Biochemist: The target is a phosphopantetheine-binding protein from Acidobacteriota, and the binder is a nanobody. Residues are numbered sequentially along each chain as shown.
Target sequence: MVADRLPPPAAREVEDRIMDFVRRELLSPEVNVDREDDLLSGDLLDSVAVLRLAAFVEEEFEFKIQPADFVIENFQNVAVLADYVQRASGR
Starting nanobody: QVKLEESGGGSVQTGGSLRLTCAASGRTDSIYAVGWFRQAPGKEREFVSGIYVNLGITGYADSVKGRFTISRDNAKNTVDLQMNSLKPEDTAIYYCAARSRLGPDSEEELYDYWGQGTQVTVSS

Folding the sequences together gives this model.
């Protein structure tokens, strides 16, 4: 089955690594989160957790998040953050 | 570089209120967050409150939650700390600081720019 052997899209790899970090390091074990769940306006991530997430992204994907990009549009959920990271890290 | 100037400090009785202002100038487009720290005599400097200047999310030390409110005026490039229900334990020099690096909120080392400090005294 030829389709089964294609590599996953790069955006899914970025998203999976971000989601894994969020679930294991930033949230309580009983909290369920999906890729489009709002991380910021709910009580899911506090201000320290948002910085930890940003620091993880910089280290894991080896780029610097510019201050102008540290905005709701890029950090509101895992899906948009992954999309931003893929574009900004210059794959 | 970035220059920070605090204002609004002073003396107040227990239960009173004060509003501190941090005015930022210079290359403020390089700043991720502004924070307030305080240092009481004989104690280490501690985080009080912070705000991510573009993201808008705020954070507070447990000892001030519900009493202090941090806010930003984008047009004026100022960050204010409204301090209500003040206690003698809030007596300290309050410093405004700005960070040009990401990392945990509580890490003072990530704050590259500091104001001179403003004294807050809360009498019983």
Every structure and every change in binding we discuss is computed; none has been measured. The first round combines S30Q in CDR1 with L102K and D105Y in CDR3. How does it fare?

Structural biologist: It is predicted to destabilize the complex by a large margin, so the starting design remains the best design so far. In that design, binder L102 packs against E58, I65 and F70 of the target, D105 packs against L51, and S30 only brushes P67. The variant has no reliably modelled pose, so its new contacts can't be read. One plausible factor is that K102 puts a charge where a nonpolar side chain had lain against I65 and F70, but the three mutations can't be separated.

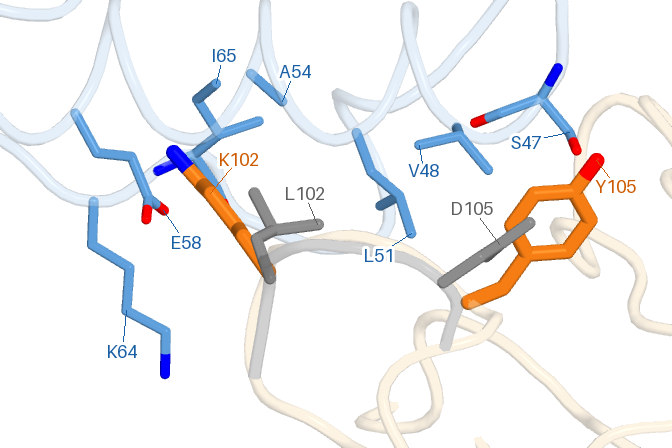
Close-up of L102K and D105Y laid onto the earlier design's pose, with the old side chains gray, the new ones orange, and target residues including L51, E58 and I65 blue. In every panel, a dashed line is a polar contact in that particular model; the text goes by what most predictions agree on, which may be fewer bonds.

Biochemist: The next round takes S30Y in CDR1, N54T in CDR2 and R99S in CDR3 together. What happens?

Structural biologist: This one underperforms in silico, and the best design so far is unchanged. Before the change, the side chain of binder N54 hydrogen-bonds to the backbone of target P67, while S30 and R99 make only slight contact, with P67 and L51 respectively. The variant's placement is too uncertain to show what replaces them. T54 is still polar but has a different shape, so it may not keep the N54 bond; that is a guess, and the loss belongs to the trio.

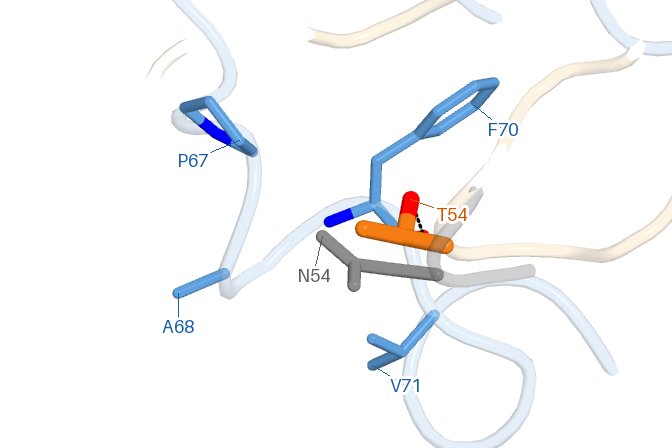
Close-up of N54T beside target residues P67, A68, F70 and V71.

Biochemist: Now I57M in CDR2, with R99K and G103M in CDR3. Where does that leave the interface?

Structural biologist: The modelled interface deteriorates sharply, and the mutations are not carried forward. Binder I57 had been packing on S47 and V50 of the target, with R99 and G103 both just grazing L51. Again the variant has no dependable pose. M57 and K99 broadly keep the character of the residues they replace, whereas M103 adds a long side chain where glycine had none. That added bulk may be hard to fit, though nothing here isolates it.

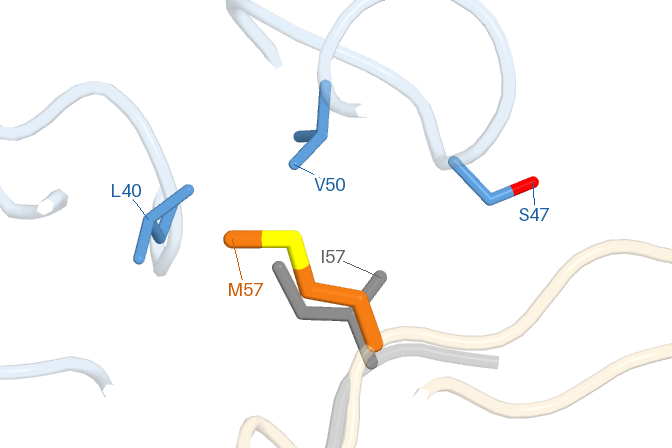
Close-up of I57M laid onto the earlier design's pose, near target residues L40, S47 and V50.

Biochemist: A single mutation this time: L55Y in CDR2. L55 packs on target residues F70, V71 and I72. Does tyrosine change the prediction?

Structural biologist: Yes, it is predicted to stabilize the complex, and L55Y becomes part of the best design so far. Y55 keeps all three of those contacts and adds V50 and F75, while its backbone now hydrogen-bonds with the backbone of F70. Nearby, binder I57 gains contacts with L51 and F70, although Y32 gives up its own contact with F70. The likely reason is that the larger aromatic side chain covers more of this nonpolar patch.

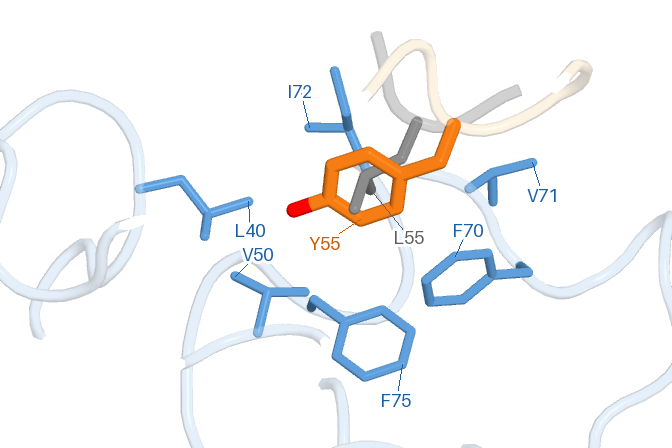
Close-up of L55Y with target residues L40, V50, F70, V71, I72 and F75.

Biochemist: Staying at that position, the next round is Y55V. How does valine compare with tyrosine?

Structural biologist: Valine underperforms in silico, so Y55 stays. V55 retains the backbone hydrogen bond with target F70 and still packs on F70, V71 and I72, but it loses V50 and F75. Binder I57 also loses its contacts with L51 and F70. Since the backbone bond survives, the smaller side chain's shorter reach is the more likely cause.

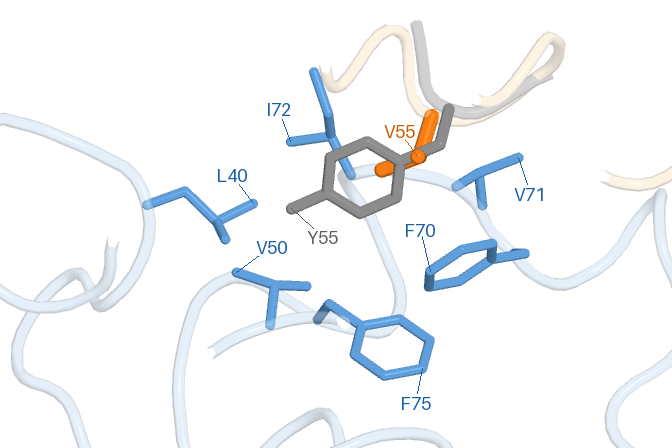
Close-up of Y55V with target residues L40, V50, F70, V71, I72 and F75.

Biochemist: And Y55I, which is also nonpolar but one carbon larger than valine?

Structural biologist: That comes out about level with tyrosine, and with no clear gain the best design so far keeps Y55. I55 holds the backbone hydrogen bond with F70 and packs on F70, V71, I72 and F75 of the target. It misses V50, and binder I57 no longer touches F70. Compared with valine, the extra carbon seems to be enough to recover F75, which suggests that an aromatic ring is not strictly required here.

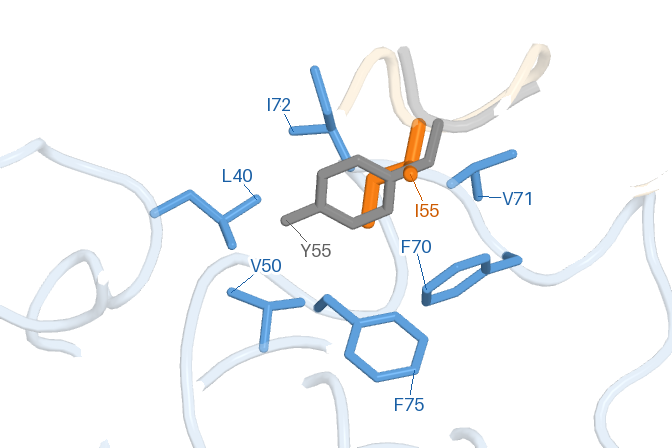
Close-up of Y55I with target residues L40, V50, F70, V71, I72 and F75.

Biochemist: The following round joins Y55F in CDR2 to S100T and R101E in CDR3. What does the model say?

Structural biologist: The trio outperforms the best design so far and replaces it, so F55, T100 and E101 all go forward. F55 keeps every target contact Y55 had, including the backbone hydrogen bond with F70, and adds L40. T100 touches target K64 as lightly as S100 did. R101 had no lasting contact, whereas E101 lightly touches K64. Losing a hydroxyl among nonpolar neighbors may help, as may placing a negative charge near a lysine, but the round doesn't show which mutation matters.

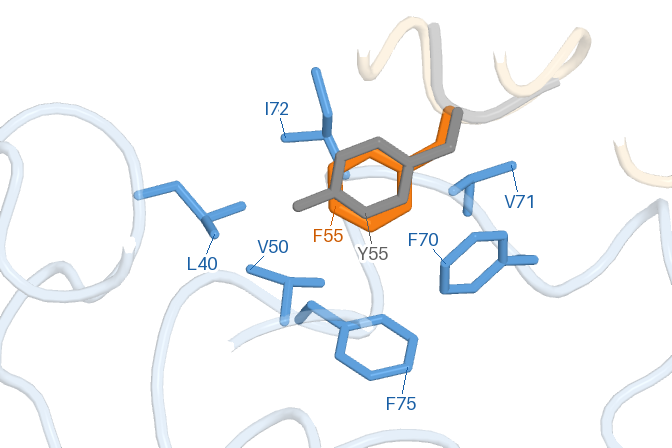
Close-up of Y55F with target residues L40, V50, F70, V71, I72 and F75.

Biochemist: Next is S106D in CDR3, on its own. Does the added negative charge register?

Structural biologist: Hardly: the prediction is essentially unchanged, and S106 is kept. Neither the serine nor the aspartate makes a lasting contact with the target. A side chain that sits clear of the partner has little opportunity to alter the modelled interface, which fits the flat result.

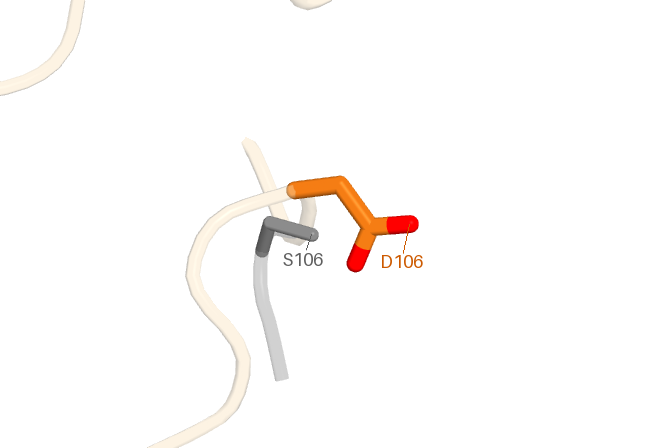
Close-up of S106D, with no target residue close enough to be drawn.

Biochemist: Then N54M and I57E in CDR2, together with G103V in CDR3. What is the outcome?

Structural biologist: The complex is predicted to be strongly destabilized, and none of the three is kept. In the best design so far, the N54 side chain hydrogen-bonds to the backbone of target P67, I57 packs on S47, V50 and F70, and G103 skims L51. The variant can't be placed with confidence. M54 can't be expected to replace the asparagine's hydrogen bond, and E57 brings a charge to a largely nonpolar spot. Either could contribute, as could the new bulk at 103.

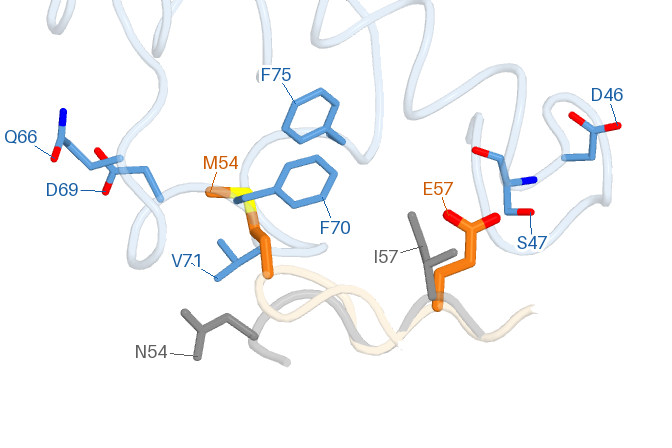
Close-up of N54M and I57E laid onto the earlier design's pose, near target residues including S47, Q66, F70 and V71.

Biochemist: R99S returns, this time alone. In the current model R99 has no lasting contact with the target. What does serine do?

Structural biologist: It is predicted to stabilize the complex, and S99 joins the best design so far. The contacts don't explain why, because S99 has no lasting contact with the target either. The same mutation was part of an earlier losing trio, so this result suggests that R99S was not what sank that round, though the background has changed since then.

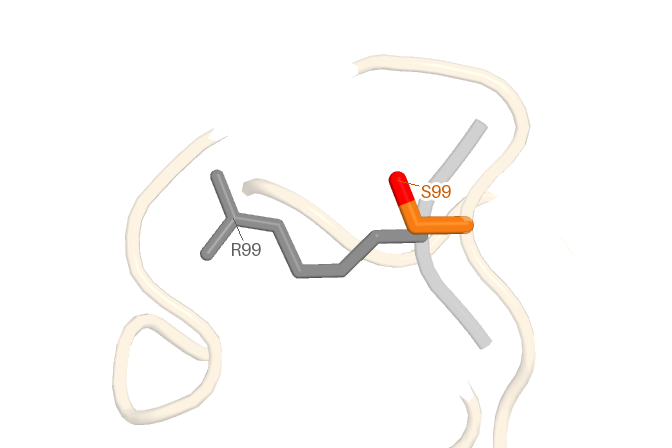
Close-up of R99S, with no target residue close enough to be drawn.

Biochemist: L110D, also in CDR3, swaps a nonpolar side chain for a charged one. Is there any effect?

Structural biologist: None to speak of; the two designs are predicted to be about equal, and L110 stays. Neither side chain has a lasting contact with the target. The one listed difference lies elsewhere, where binder I57 loses its contact with target S47. Position 110 appears tolerant because it lies away from the target.

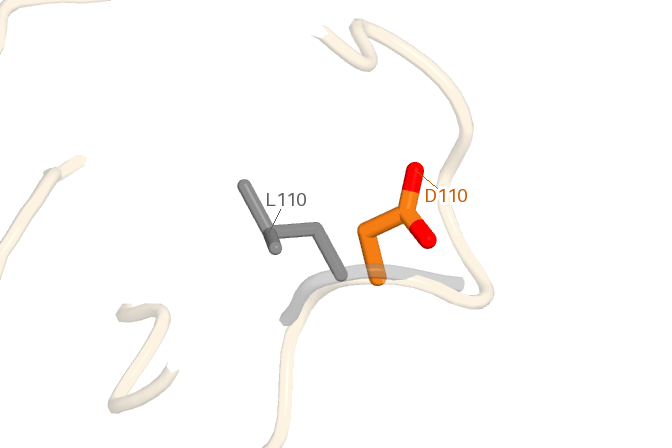
Close-up of L110D, with no target residue close enough to be drawn.

Biochemist: Now N54A in CDR2 by itself. What does that show about the asparagine?

Structural biologist: The modelled interface deteriorates, so N54 is retained. Its side chain hydrogen-bonds to the backbone of target P67, whereas A54 makes only faint contact with P67, F70 and V71. Alanine has no polar group with which to make that bond. As this is a single mutation, the predicted loss can be assigned to position 54, and the missing hydrogen bond is the likeliest reason.

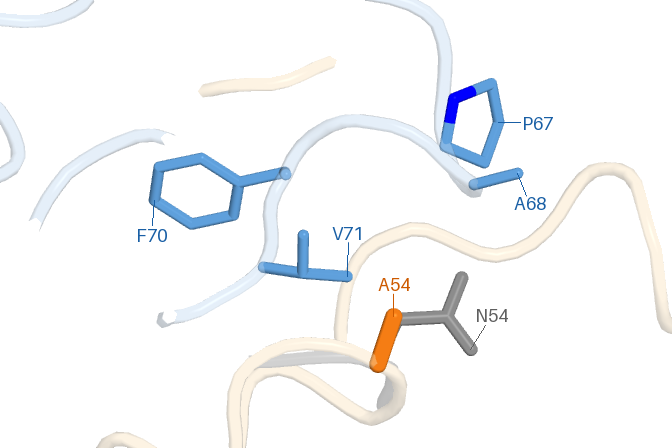
Close-up of N54A with target residues P67, A68, F70 and V71.

Biochemist: D29T and Y32N in CDR1 are then combined with N54Q in CDR2. How does that set do?

Structural biologist: It falls far behind the best design so far, which stands. Binder Y32 packs on K64, I65, Q66 and P67 of the target, and its side chain hydrogen-bonds to the backbone of I65. N54 supplies its bond to P67, while D29 only skims P67. The variant's pose is not trustworthy. N32 is polar but smaller and lacks the aromatic ring, so it probably can't cover the same surface. How much Q54 or T29 adds to the loss is unresolved.

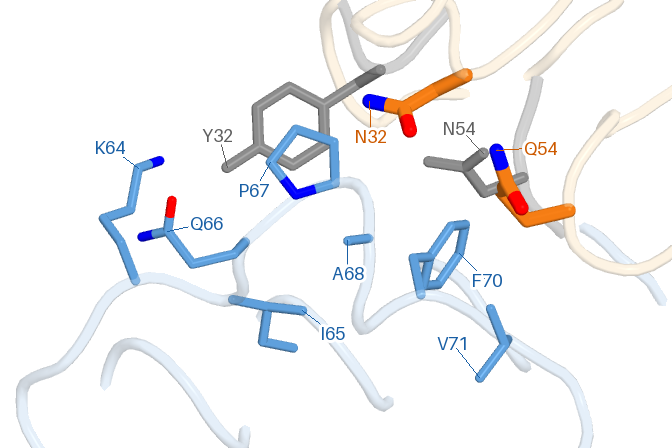
Close-up of Y32N and N54Q with target residues including K64, I65, Q66 and P67.

Biochemist: I31L is a conservative swap in CDR1. Does it move the prediction?

Structural biologist: It leaves things about where they were, and I31 remains. Both side chains make the same glancing contact with target P67. Isoleucine and leucine are equal in size and similarly nonpolar, so a flat result is unsurprising at the edge of the interface.

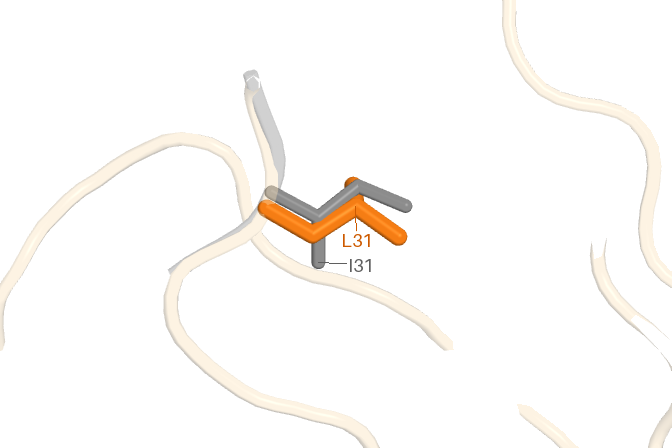
Close-up of I31L, with no target residue close enough to be drawn.

Biochemist: Three CDR2 mutations come next: Y52W, N54G and F55Y. What is predicted?

Structural biologist: A large loss, so all three original residues stay. W52 still packs on target L51 and F70, just as Y52 did. G54 loses the hydrogen bond to the P67 backbone and only grazes F70 and V71. Y55 keeps its backbone bond with F70 and most of its packing, but gives up L40. The absent N54 side chain is a reasonable suspect given the alanine result, yet the size of this drop can't be pinned on it alone.

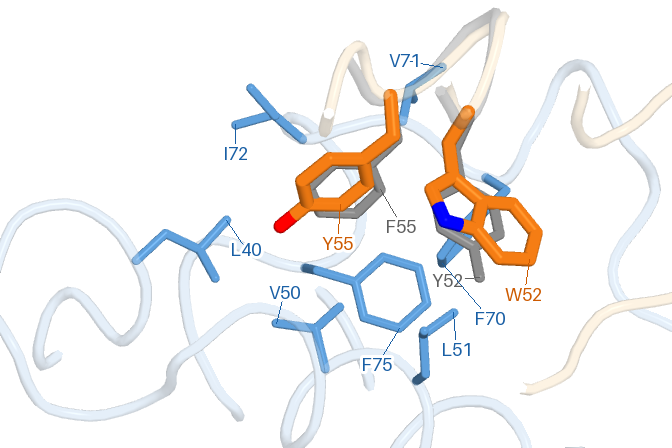
Close-up of F55Y and Y52W with target residues including L40, V50, L51, F70 and F75.

Biochemist: D29T is now tested alone. Does losing the negative charge matter?

Structural biologist: Not noticeably. The variant is predicted to be on a par with the best design so far, which keeps D29. Aspartate and threonine both touch target P67 only lightly, so the charge seems to do little here. D29T is therefore an unlikely main cause of the earlier CDR1 and CDR2 failure.

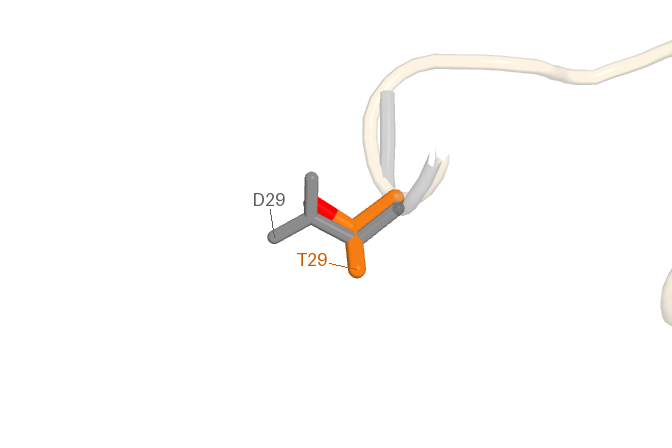
Close-up of D29T, with no target residue close enough to be drawn.

Biochemist: Another CDR2 set: Y52R, I57T and T58V. How does it compare?

Structural biologist: It is predicted to be much worse, and nothing is carried forward. R52 still packs on target L51 and F70, but T57 loses the contacts I57 had with S47 and V50, and V58 loses the light touch T58 had on S47. Threonine is smaller and more polar than isoleucine, which may explain the lost packing, though the three effects remain entangled.

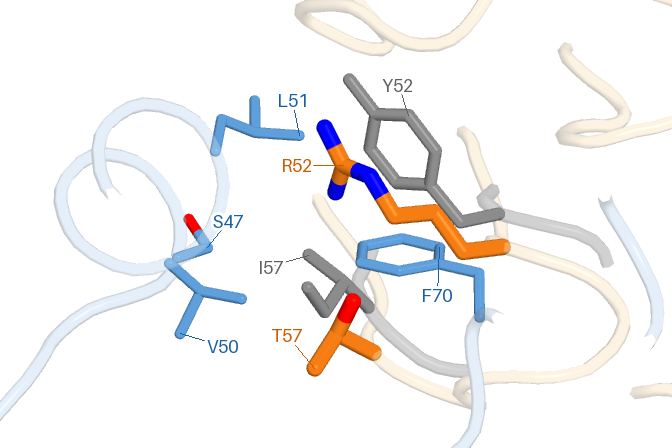
Close-up of Y52R and I57T with target residues S47, V50, L51 and F70.

Biochemist: Which design is the overall best, then?

Structural biologist: The one carrying L55F, R99S, S100T and R101E. It is predicted to be far better than the starting nanobody, with a confidently modelled interface.
Final nanobody: QVKLEESGGGSVQTGGSLRLTCAASGRTDSIYAVGWFRQAPGKEREFVSGIYVNFGITGYADSVKGRFTISRDNAKNTVDLQMNSLKPEDTAIYYCAASTELGPDSEEELYDYWGQGTQVTVSS

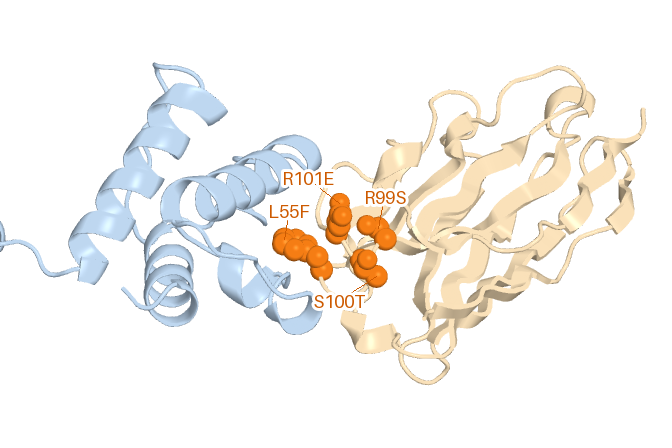
The whole final complex, with the target pale blue, the binder pale orange, and the side chains that differ from the start shown as orange spheres.

Biochemist: So what does this target want from a binder?

Structural biologist: The predictions favor a nonpolar side chain at binder position 55 that reaches across target V50, F70, V71, I72 and F75. Tyrosine beats leucine, isoleucine roughly matches tyrosine, and valine falls short. Phenylalanine belongs to the best design, but it arrived with S100T and R101E, so its own share is unknown.

At position 54, they favor asparagine, whose side chain bonds to the P67 backbone. Alanine alone is worse, and threonine, methionine, glutamine and glycine appear only in losing combinations.

The evidence is softer elsewhere, because it comes from grouped mutations. It supports keeping aromatic Y32 over K64 to P67, nonpolar I57 against S47 and V50, and nonpolar L102 against I65 and F70. It also advises caution about charge at 57 or 102 and about bulk at G103. Y52 packs on L51 and F70, but tryptophan and arginine keep those contacts within losing sets, so its exact requirement is open.

Positions 29, 31, 106 and 110 tolerate the single swaps tried, and changes there offer little predicted gain. R99S is the reminder that contacts aren't everything: it helps in the model without touching the target, for reasons the contacts don't reveal.